Interviewer: What is the target, and what is known about it?

Designer: It is a putative transcriptional regulator of the MarR family, from the bacterium Phaeobacter, and the chain used here may be only one domain of it. MarR-family proteins are bacterial regulators that bind DNA.

Interviewer: For reference, here is the target sequence: MNKLPEKADEMFCYAVYNASHAINQVYGPMLRPLGLTYPQYITLMLLWERDQQGVSELAAQLSLKTSTLTPLLKRLENMGFVRRMRGTDDERQVFVHLTDDGIALHAASREITSCLIEATGLELNALKQITDGLSRLTDNLKNAPKDRTAT

Designer: The site is mostly helical. One helical stretch offers Tyr17, Ser20, His21 and Asn24, then Gly28, Pro29 and Arg32. Nearby are Thr37, Tyr38 and Pro39. A further stretch runs from Leu64 to Arg75, with Lys65, Lys74 and Arg75 as basic residues and Pro71 and Leu72 as nonpolar ones. So the surface mixes positive charge with greasy and aromatic patches.

Interviewer: And this is the starting binder, a 72-residue minibinder: SDEDEAEARILGRLFIEYSRRVRQADADGDDDELEAAASILLDAAEGLMRYFWDNGMDDAADEVEWRLWRAL

In silico complex, binder last:
Amino acid sequence: MNKLPEKADEMFCYAVYNASHAINQVYGPMLRPLGLTYPQYITLMLLWERDQQGVSELAAQLSLKTSTLTPLLKRLENMGFVRRMRGTDDERQVFVHLTDDGIALHAASREITSCLIEATGLELNALKQITDGLSRLTDNLKNAPKDRTAT
Amino acid sequence: SDEDEAEARILGRLFIEYSRRVRQADADGDDDELEAAASILLDAAEGLMRYFWDNGMDDAADEVEWRLWRAL
């Protein structure tokens, strides 16, 4: 039987905040030699999974406004990892393509992932359970009614 | 150097100011200001992280990056 948490360290929202901060701290030293910030790296991860995504589509996946993602993408383009291109069918749409250098950078991500997993000290199955739970949490919160307030 | 430290202080003030302006522009629905402010914020963050890394202040650099992510 579940009971409502009474302490901050029992709150899932606090646990998520701390885990996210700790993960960012692990990524910093690993991303520095590549010249990437964490938001840039996560953006590349999404493109390595599926290239040629629309900017609006990427922004939604990152939980960013298009306007805040655009200058981040311009920096990745200036670094030579992506190219932004207008759509042929709808010129209002901008698509993001990996360059050859951006594709080649994917090889470094395997070592980064391995180092992160080692730093957690957790078994791969435990990490999968955490990932699945966080995905469900995120999906449920995104679909929650917006008018929900405490009374 | 003293010149690098002075520049880092300016970048720090820009980082704080433009973190606020990004949030305000977002709240206002002003997409042009949001994009402009985010660009300046990213420049300031990059400069600060480079300064901190060059001076062996890795924890401070990581904190700038964490705050950047949350501001965007």

Designer: It is a three-helix protein rich in acidic residues. Its helices 2 and 3 supply most of the interface. Both the structures and the binding effects discussed here are computed predictions, not measurements. Each variant is built from the current lead, and replaces it only if it is predicted to bind better.

Interviewer: Start with D62Q, in the binder's helix 3. Is this mutation expected to be affinity-enhancing or affinity-reducing?

Designer: Expected to be neither, so the current lead stays as it is. The binder's Asp62 only grazes the target's Asn24, Gln25, Gly28 and Pro29. Gln62 touches the same area just as lightly, without Gly28. None of these neighbours is charged, which may be why giving up the acid costs nothing noticeable.

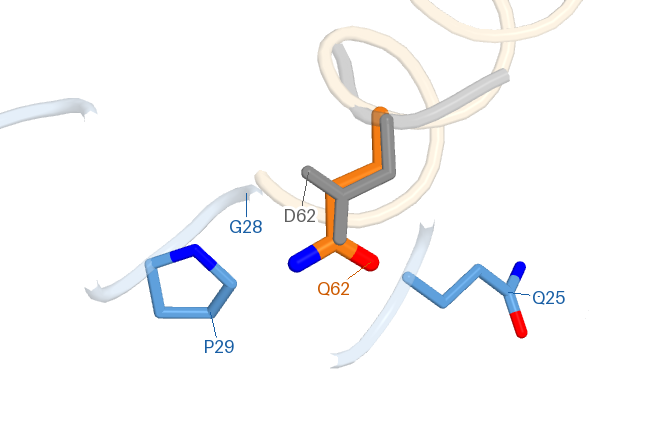
Close-up of D62Q, with the old side chain in gray, the new one in orange and the target's Gln25, Gly28 and Pro29 in blue. In every panel, a dashed line is a polar contact in that particular model; some don't hold up in repeat predictions, and the text doesn't count them.

Interviewer: Next is W66F, also in helix 3. How does this variant compare with the current lead in its predicted binding to the target?

Designer: It is predicted to bind comparably, and the lead is unchanged. The binder's Trp66 lies against the target's Tyr17, Ser20, His21 and Asn24, and Phe66 keeps all of those neighbours. The likely reason is that phenylalanine, though smaller, is still a flat, nonpolar aromatic.

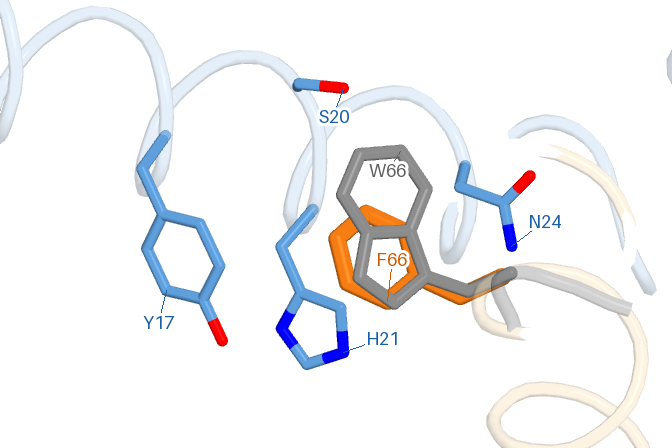
Close-up of W66F, showing the old and new side chains with the target's Tyr17, Ser20, His21 and Asn24.

Interviewer: W53Y swaps another tryptophan, this one in helix 2. Is it predicted to give the target a stronger partner than the current lead?

Designer: No, an equivalent one by prediction, so the lead is kept. The binder's Trp53 rests on the target's Arg32, and Tyr53 does the same. An aromatic ring next to a positively charged side chain is generally a favourable pairing, and both residues provide one.

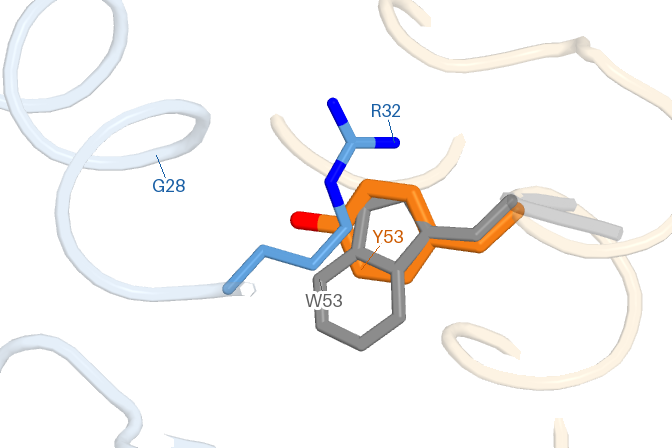
Close-up of W53Y, showing the old and new side chains with the target's Gly28 and Arg32.

Interviewer: Then D26N, in helix 1. It removes a negative charge. Is it harmful or helpful?

Designer: Neither, apparently, going by the prediction, and the lead does not change. The binder's Asp26 forms a salt bridge with the target's Lys65. Asn26 cannot, but it stays against Lys65 and hydrogen-bonds to it through both its backbone and its side chain. Those new contacts may make up for the lost charge pairing.

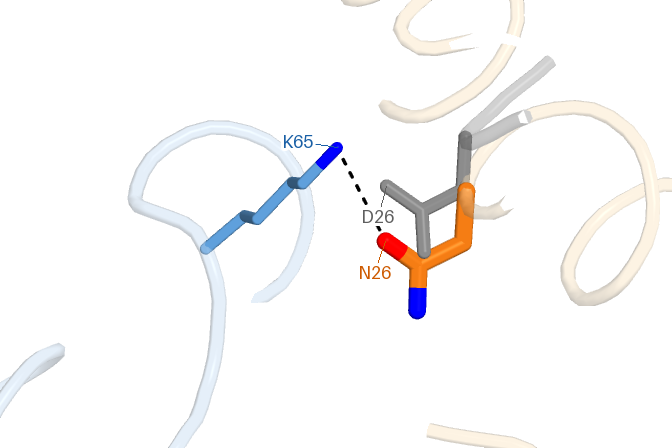
Close-up of D26N, showing the old and new side chains with the target's Lys65.

Interviewer: Back to position 62 with D62L, which puts a greasy side chain where the acid was. How is binding predicted to shift, if at all?

Designer: It isn't predicted to shift, and the lead stays put. Leu62 does settle more firmly than Asp62, against the target's Gln25, Gly28 and Pro29. The contacts don't explain why that brings no predicted gain. With D62Q also neutral, this position looks tolerant.

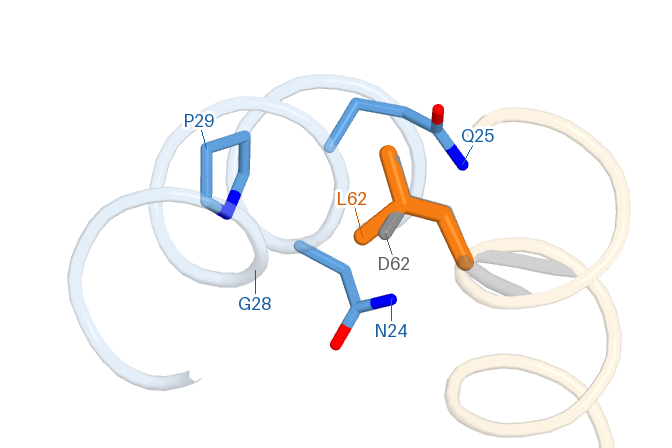
Close-up of D62L, showing the old and new side chains with the target's Asn24, Gln25, Gly28 and Pro29.

Interviewer: Is D31N, near the start of helix 2, predicted to improve, impair or maintain binding?

Designer: It likely maintains it, according to the model, so the lead carries on unchanged. The binder's residue 31 contacts the target's Ser67 through a hydrogen bond from its own backbone, and that bond is there with either side chain. The swap from acid to amide probably matters little because the side chain isn't what makes the contact.

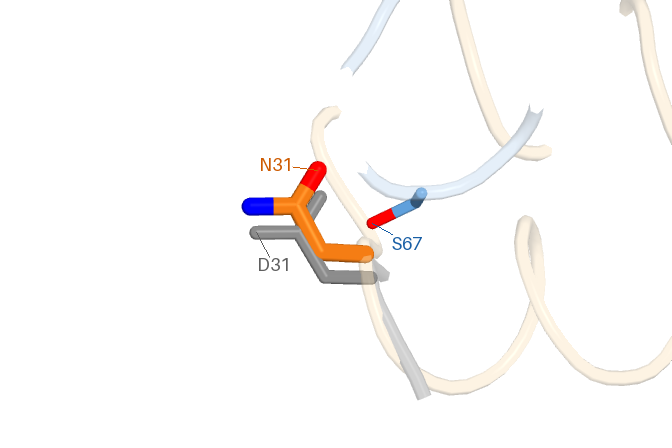
Close-up of D31N, showing the old and new side chains with the target's Ser67.

Interviewer: E35S is also in helix 2, and trades a long acidic side chain for a short polar one. Is it expected to be affinity-enhancing or affinity-reducing?

Designer: Expected to be reducing, so the mutation is dropped. The binder's Glu35 forms a salt bridge with the target's Lys74 and lies against Ser67, Thr70 and Pro71. Ser35 keeps only Ser67. The probable cause is the loss of a negative charge opposite a lysine, along with some reach.

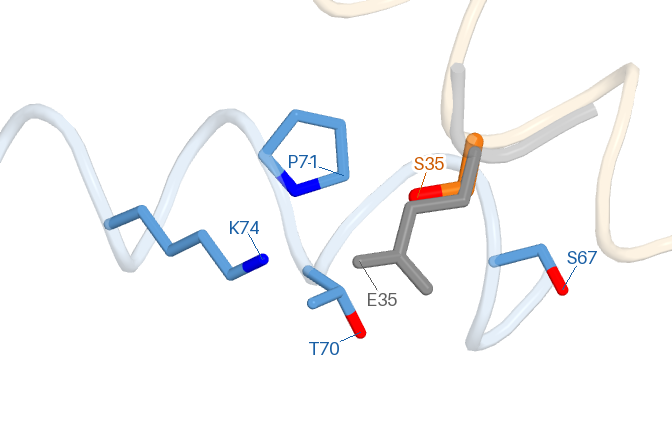
Close-up of E35S, showing the old and new side chains with the target's Ser67, Thr70, Pro71 and Lys74.

Interviewer: With L42Q, a nonpolar residue in helix 2 becomes a polar one of similar size. How does its predicted binding compare with the current lead's?

Designer: It is predicted to bind far worse, and the lead stands. The binder's Leu42 nestles against the target's Pro71, Leu72 and Arg75, while Gln42 holds on to Leu72 alone. Elsewhere, the binder's Glu65 loses its packing against Tyr38. An amide is a poor match for a greasy patch, which is the likeliest reading of the drop.

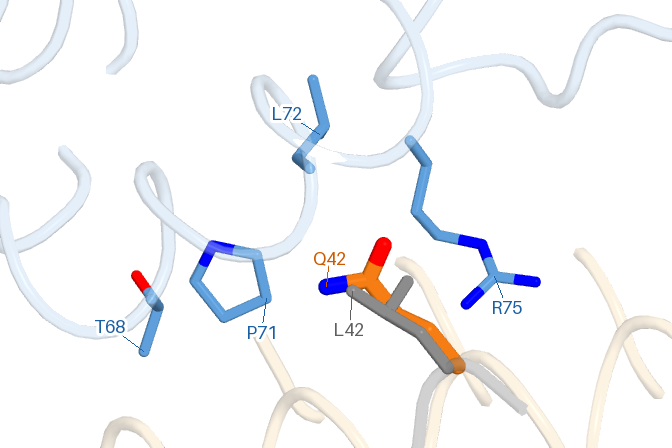
Close-up of L42Q, showing the old and new side chains with the target's Thr68, Pro71, Leu72 and Arg75.

Interviewer: R70Q takes a positive charge off helix 3. Is it predicted to give the target a stronger partner than the current lead?

Designer: No, the two are predicted to be equivalent, and the lead is retained. The binder's Arg70 lies against the target's Tyr17, and Gln70 makes no steady contact with the target at all. By inference, the arginine's contact contributes little to the predicted binding.

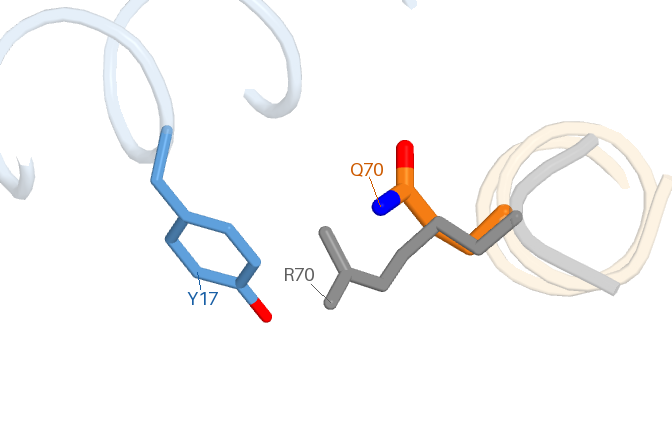
Close-up of R70Q, showing the old and new side chains with the target's Tyr17.

Interviewer: S39W places a very large aromatic in helix 2, where there was a small serine. Harmful or helpful?

Designer: Harmful, apparently, in the prediction, so it isn't carried forward. The binder's Ser39 has a backbone hydrogen bond to the target's Arg75. Trp39 keeps that bond and also lies against Pro71, Lys74 and Arg75. The listed contacts therefore grow while predicted binding falls, and they don't explain why. Difficulty in fitting so much bulk is one possibility.

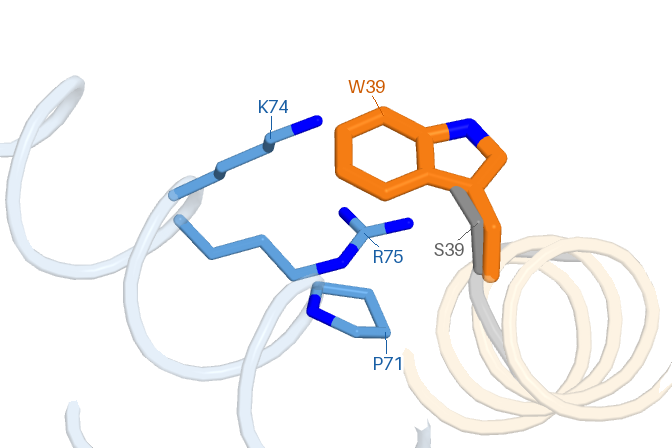
Close-up of S39W, showing the old and new side chains with the target's Pro71, Lys74 and Arg75.

Interviewer: Position 42 again, now with L42I, one branched nonpolar side chain for another. How is binding predicted to shift, if at all?

Designer: No shift is predicted, and the current lead remains. Ile42 still packs against the target's Pro71 and Leu72, though it lets go of Arg75. Separately, the binder's own Leu72 comes to rest on the target's Leu72. The nonpolar character is preserved, which plausibly is what this spot needs.

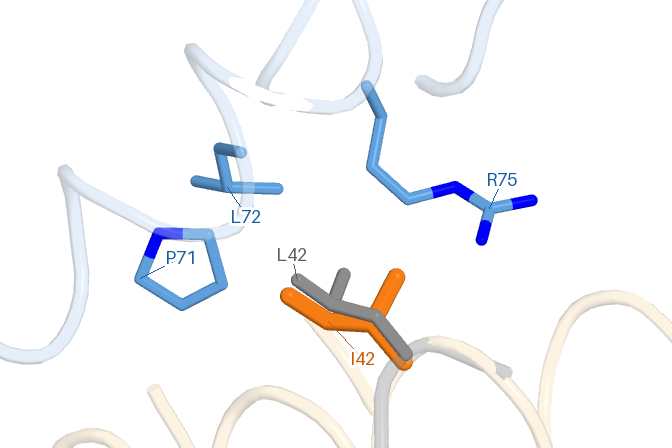
Close-up of L42I, showing the old and new side chains with the target's Pro71, Leu72 and Arg75.

Interviewer: And L42Y, which brings in a ring and a hydroxyl at the same place? Is it predicted to improve, impair or maintain binding?

Designer: It likely maintains binding, by the model's estimate, so the lead is untouched. Tyr42 stays against the target's Leu72 and Arg75 but gives up Pro71, which the binder's Ser39 now contacts instead. Tyrosine's largely nonpolar ring may serve where glutamine's amide does not.

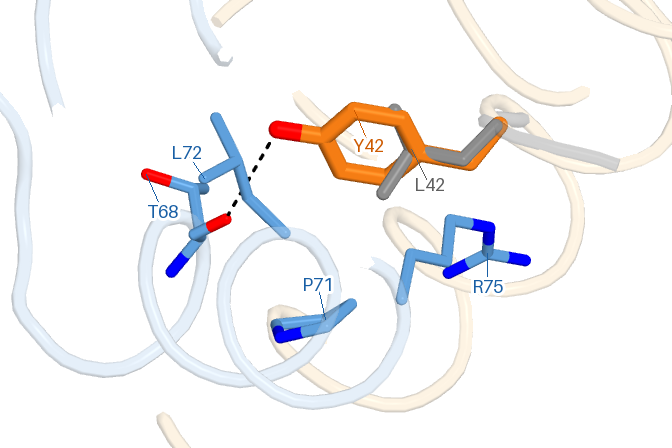
Close-up of L42Y, showing the old and new side chains with the target's Thr68, Pro71, Leu72 and Arg75.

Interviewer: L72V trims the binder's final residue, in the loop after helix 3. Is it expected to be affinity-enhancing or affinity-reducing?

Designer: Expected to be reducing, and the lead is kept. The binder's Leu72 lightly touches the target's Leu64, Thr68 and Leu72. Val72 sits more firmly on Thr68 but no longer reaches the two leucines, and the binder's Ser39 picks up Pro71. The smaller side chain may cover less of the greasy surface, though contacts this light make that a tentative reading.

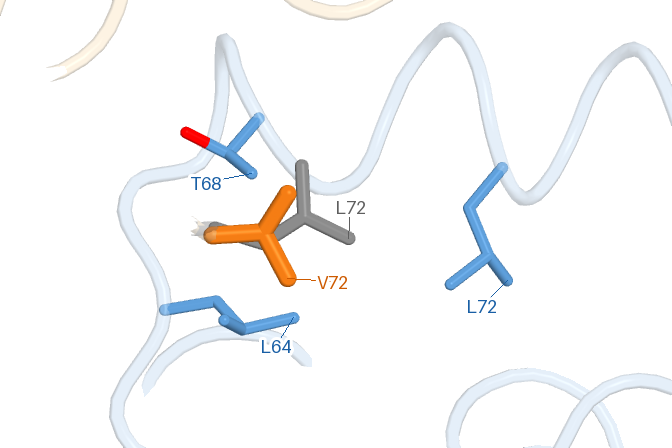
Close-up of L72V, showing the old and new side chains with the target's Leu64, Thr68 and Leu72.

Interviewer: E35L returns to position 35, with a nonpolar side chain in place of the acid. How does its predicted binding compare with the current lead's?

Designer: It is predicted to bind worse, so the lead holds. Leu35 stays against the target's Thr70 but loses Ser67, Pro71 and the salt bridge with Lys74. As with E35S, the missing negative charge is the likely reason, and leucine's nonpolar bulk does not make up for it.

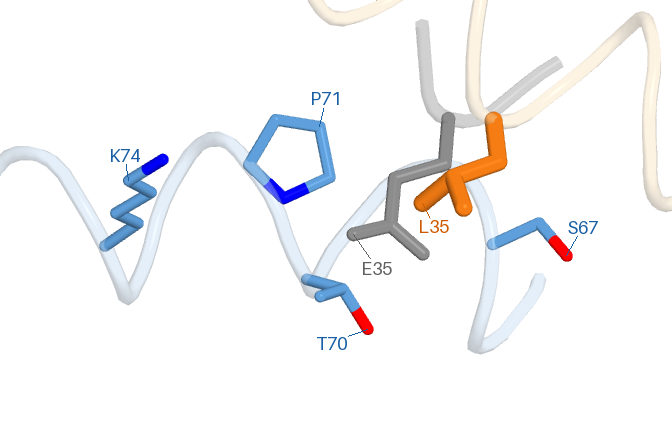
Close-up of E35L, showing the old and new side chains with the target's Ser67, Thr70, Pro71 and Lys74.

Interviewer: E65Q is in helix 3, and changes an acid to its amide at the same length. Is it predicted to make a stronger partner than the current lead?

Designer: No, an equivalent one, as far as the prediction goes, and the lead stays. The side chain of the binder's Glu65 hydrogen-bonds to the backbone of the target's Tyr38 and packs on Thr37 and Tyr38. Gln65 keeps the hydrogen bond and Thr37, but not the packing on Tyr38. The binder's Asp26 also gains a backbone hydrogen bond to Lys65. The retained hydrogen bond may be what holds predicted binding level.

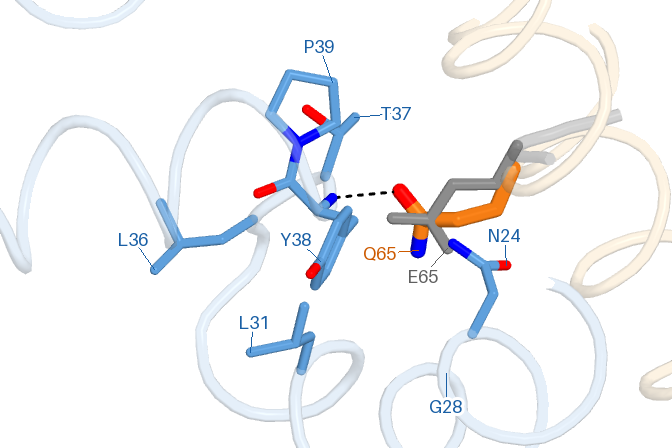
Close-up of E65Q, showing the old and new side chains with target residues including Thr37, Tyr38 and Pro39.

Interviewer: D26E lengthens the acid in helix 1 and keeps its charge. Harmful or helpful?

Designer: Neither, apparently, on the model's evidence, so the lead is unaltered. Asp26 has its salt bridge with the target's Lys65, whereas Glu26 only brushes that lysine. Since D26N is neutral too, the salt bridge itself seems to add little to predicted binding.

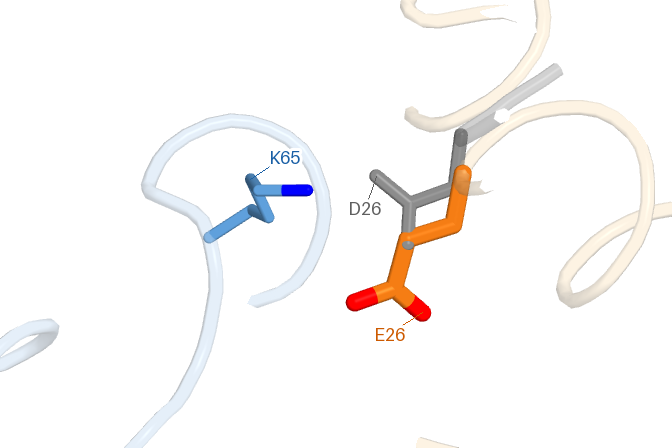
Close-up of D26E, showing the old and new side chains with the target's Lys65.

Interviewer: L72K puts a positive charge on the binder's last residue. How is binding predicted to shift, if at all?

Designer: It is predicted to shift sharply downward, and the lead is retained. The model doesn't settle on a trustworthy placement for this variant, so there are no new contacts to interpret. The light touches of the binder's Leu72 on the target's Leu64, Thr68 and Leu72 suggest a reason: a charged lysine suits such largely nonpolar surroundings badly.

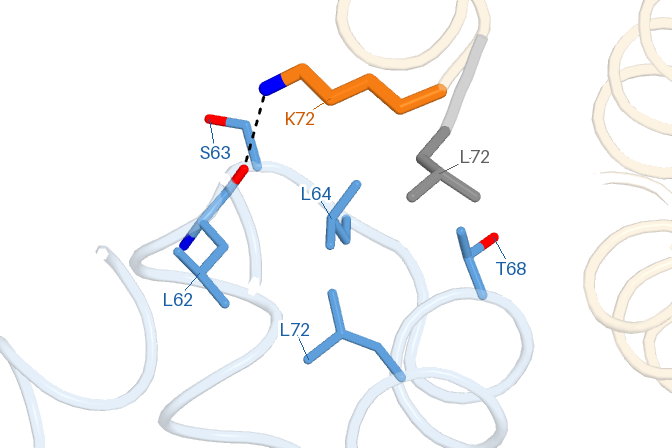
Close-up of L72K, showing the old and new side chains with the target's Leu62, Ser63, Leu64, Thr68 and Leu72.

Interviewer: E65D keeps the acid in helix 3 but shortens it. Is it predicted to improve, impair or maintain binding?

Designer: The prediction is a likely improvement, so this variant becomes the current lead. Asp65 keeps everything Glu65 has: packing on the target's Thr37 and Tyr38, and a side-chain hydrogen bond to Tyr38's backbone. The binder's Asp26 gains a backbone hydrogen bond to Lys65, but E65Q shows the same gain without any predicted benefit. The contacts therefore don't account for the predicted gain. A better fit of the shorter acid is only a guess.

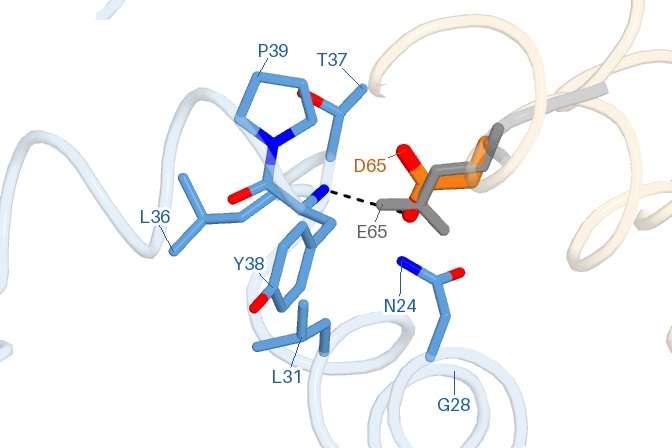
Close-up of E65D, showing the old and new side chains with target residues including Thr37, Tyr38 and Pro39.

Interviewer: On top of E65D, then, A38V enlarges a small nonpolar residue in the middle of helix 2. Is it expected to be affinity-enhancing or affinity-reducing?

Designer: Expected to be enhancing, and it takes over as the current lead, with E65D retained. In the previous lead, the binder's Ala38 barely meets the target's Thr68 and Pro71. Val38 packs properly against both, and the binder's Trp66 also gains contact with Ser20. The extra nonpolar surface next to Pro71 is the probable source of the predicted benefit.

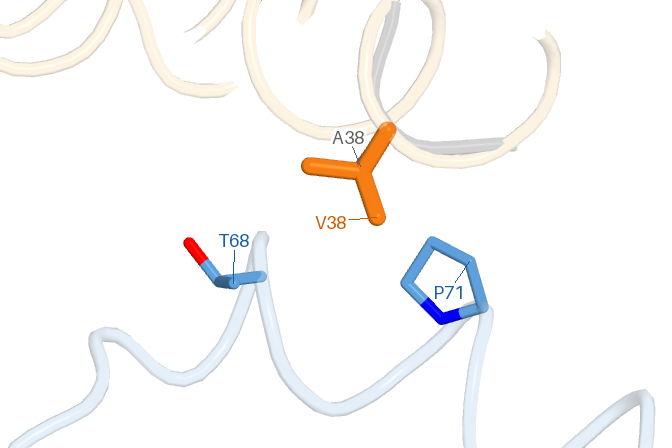
Close-up of A38V, showing the old and new side chains with the target's Thr68 and Pro71.

Interviewer: So which design is the overall best, and what is its sequence?

Designer: The one carrying both E65D and A38V, which is predicted to bind far better than the starting design. Its sequence is: SDEDEAEARILGRLFIEYSRRVRQADADGDDDELEAAVSILLDAAEGLMRYFWDNGMDDAADEVDWRLWRAL

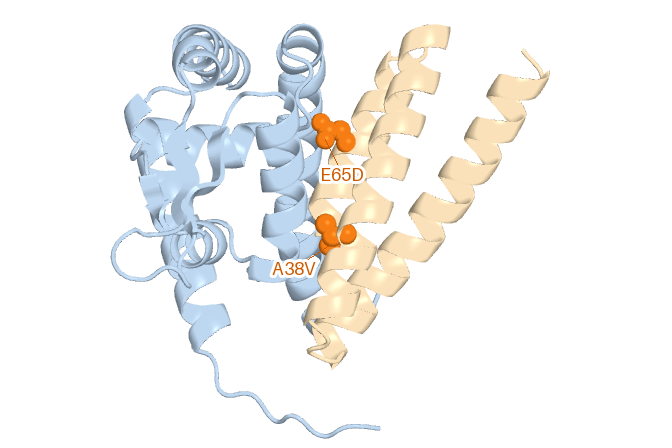
The whole final complex, with the target in pale blue, the binder in pale orange, and the side chains that differ from the start as orange spheres.

Interviewer: What does this target want from a binder, then?

Designer: The predictions favor a nonpolar core along helix 2, facing the target's Thr68, Pro71 and Leu72. Position 42 accepts leucine, isoleucine or tyrosine, but not glutamine. Position 38 is predicted to gain from valine over alanine. More bulk isn't always better, though, as tryptophan at position 39 is predicted to hurt.

Interviewer: Where does charge matter?

Designer: Most clearly at position 35, where glutamate faces the target's Lys74 and both uncharged replacements are predicted to weaken binding. At position 65, the side chain should be able to hydrogen-bond to Tyr38's backbone. Aspartate is favored there, for reasons the contacts leave open. At position 26, the exact partner for Lys65 seems less important, since asparagine and glutamate are both predicted to hold level.

Interviewer: And the remaining positions?

Designer: Aromatics suit positions 66 and 53, against the Tyr17 to Asn24 stretch and Arg32 respectively, and a smaller ring is tolerated at each. Position 72 favors leucine: valine is predicted to be worse and lysine far worse. Positions 31, 62 and 70 tolerate the changes tried, so they leave room for other design needs. What to avoid, on these predictions, is glutamine's polar side chain at 42, a lysine at 72, or the loss of the acid at 35.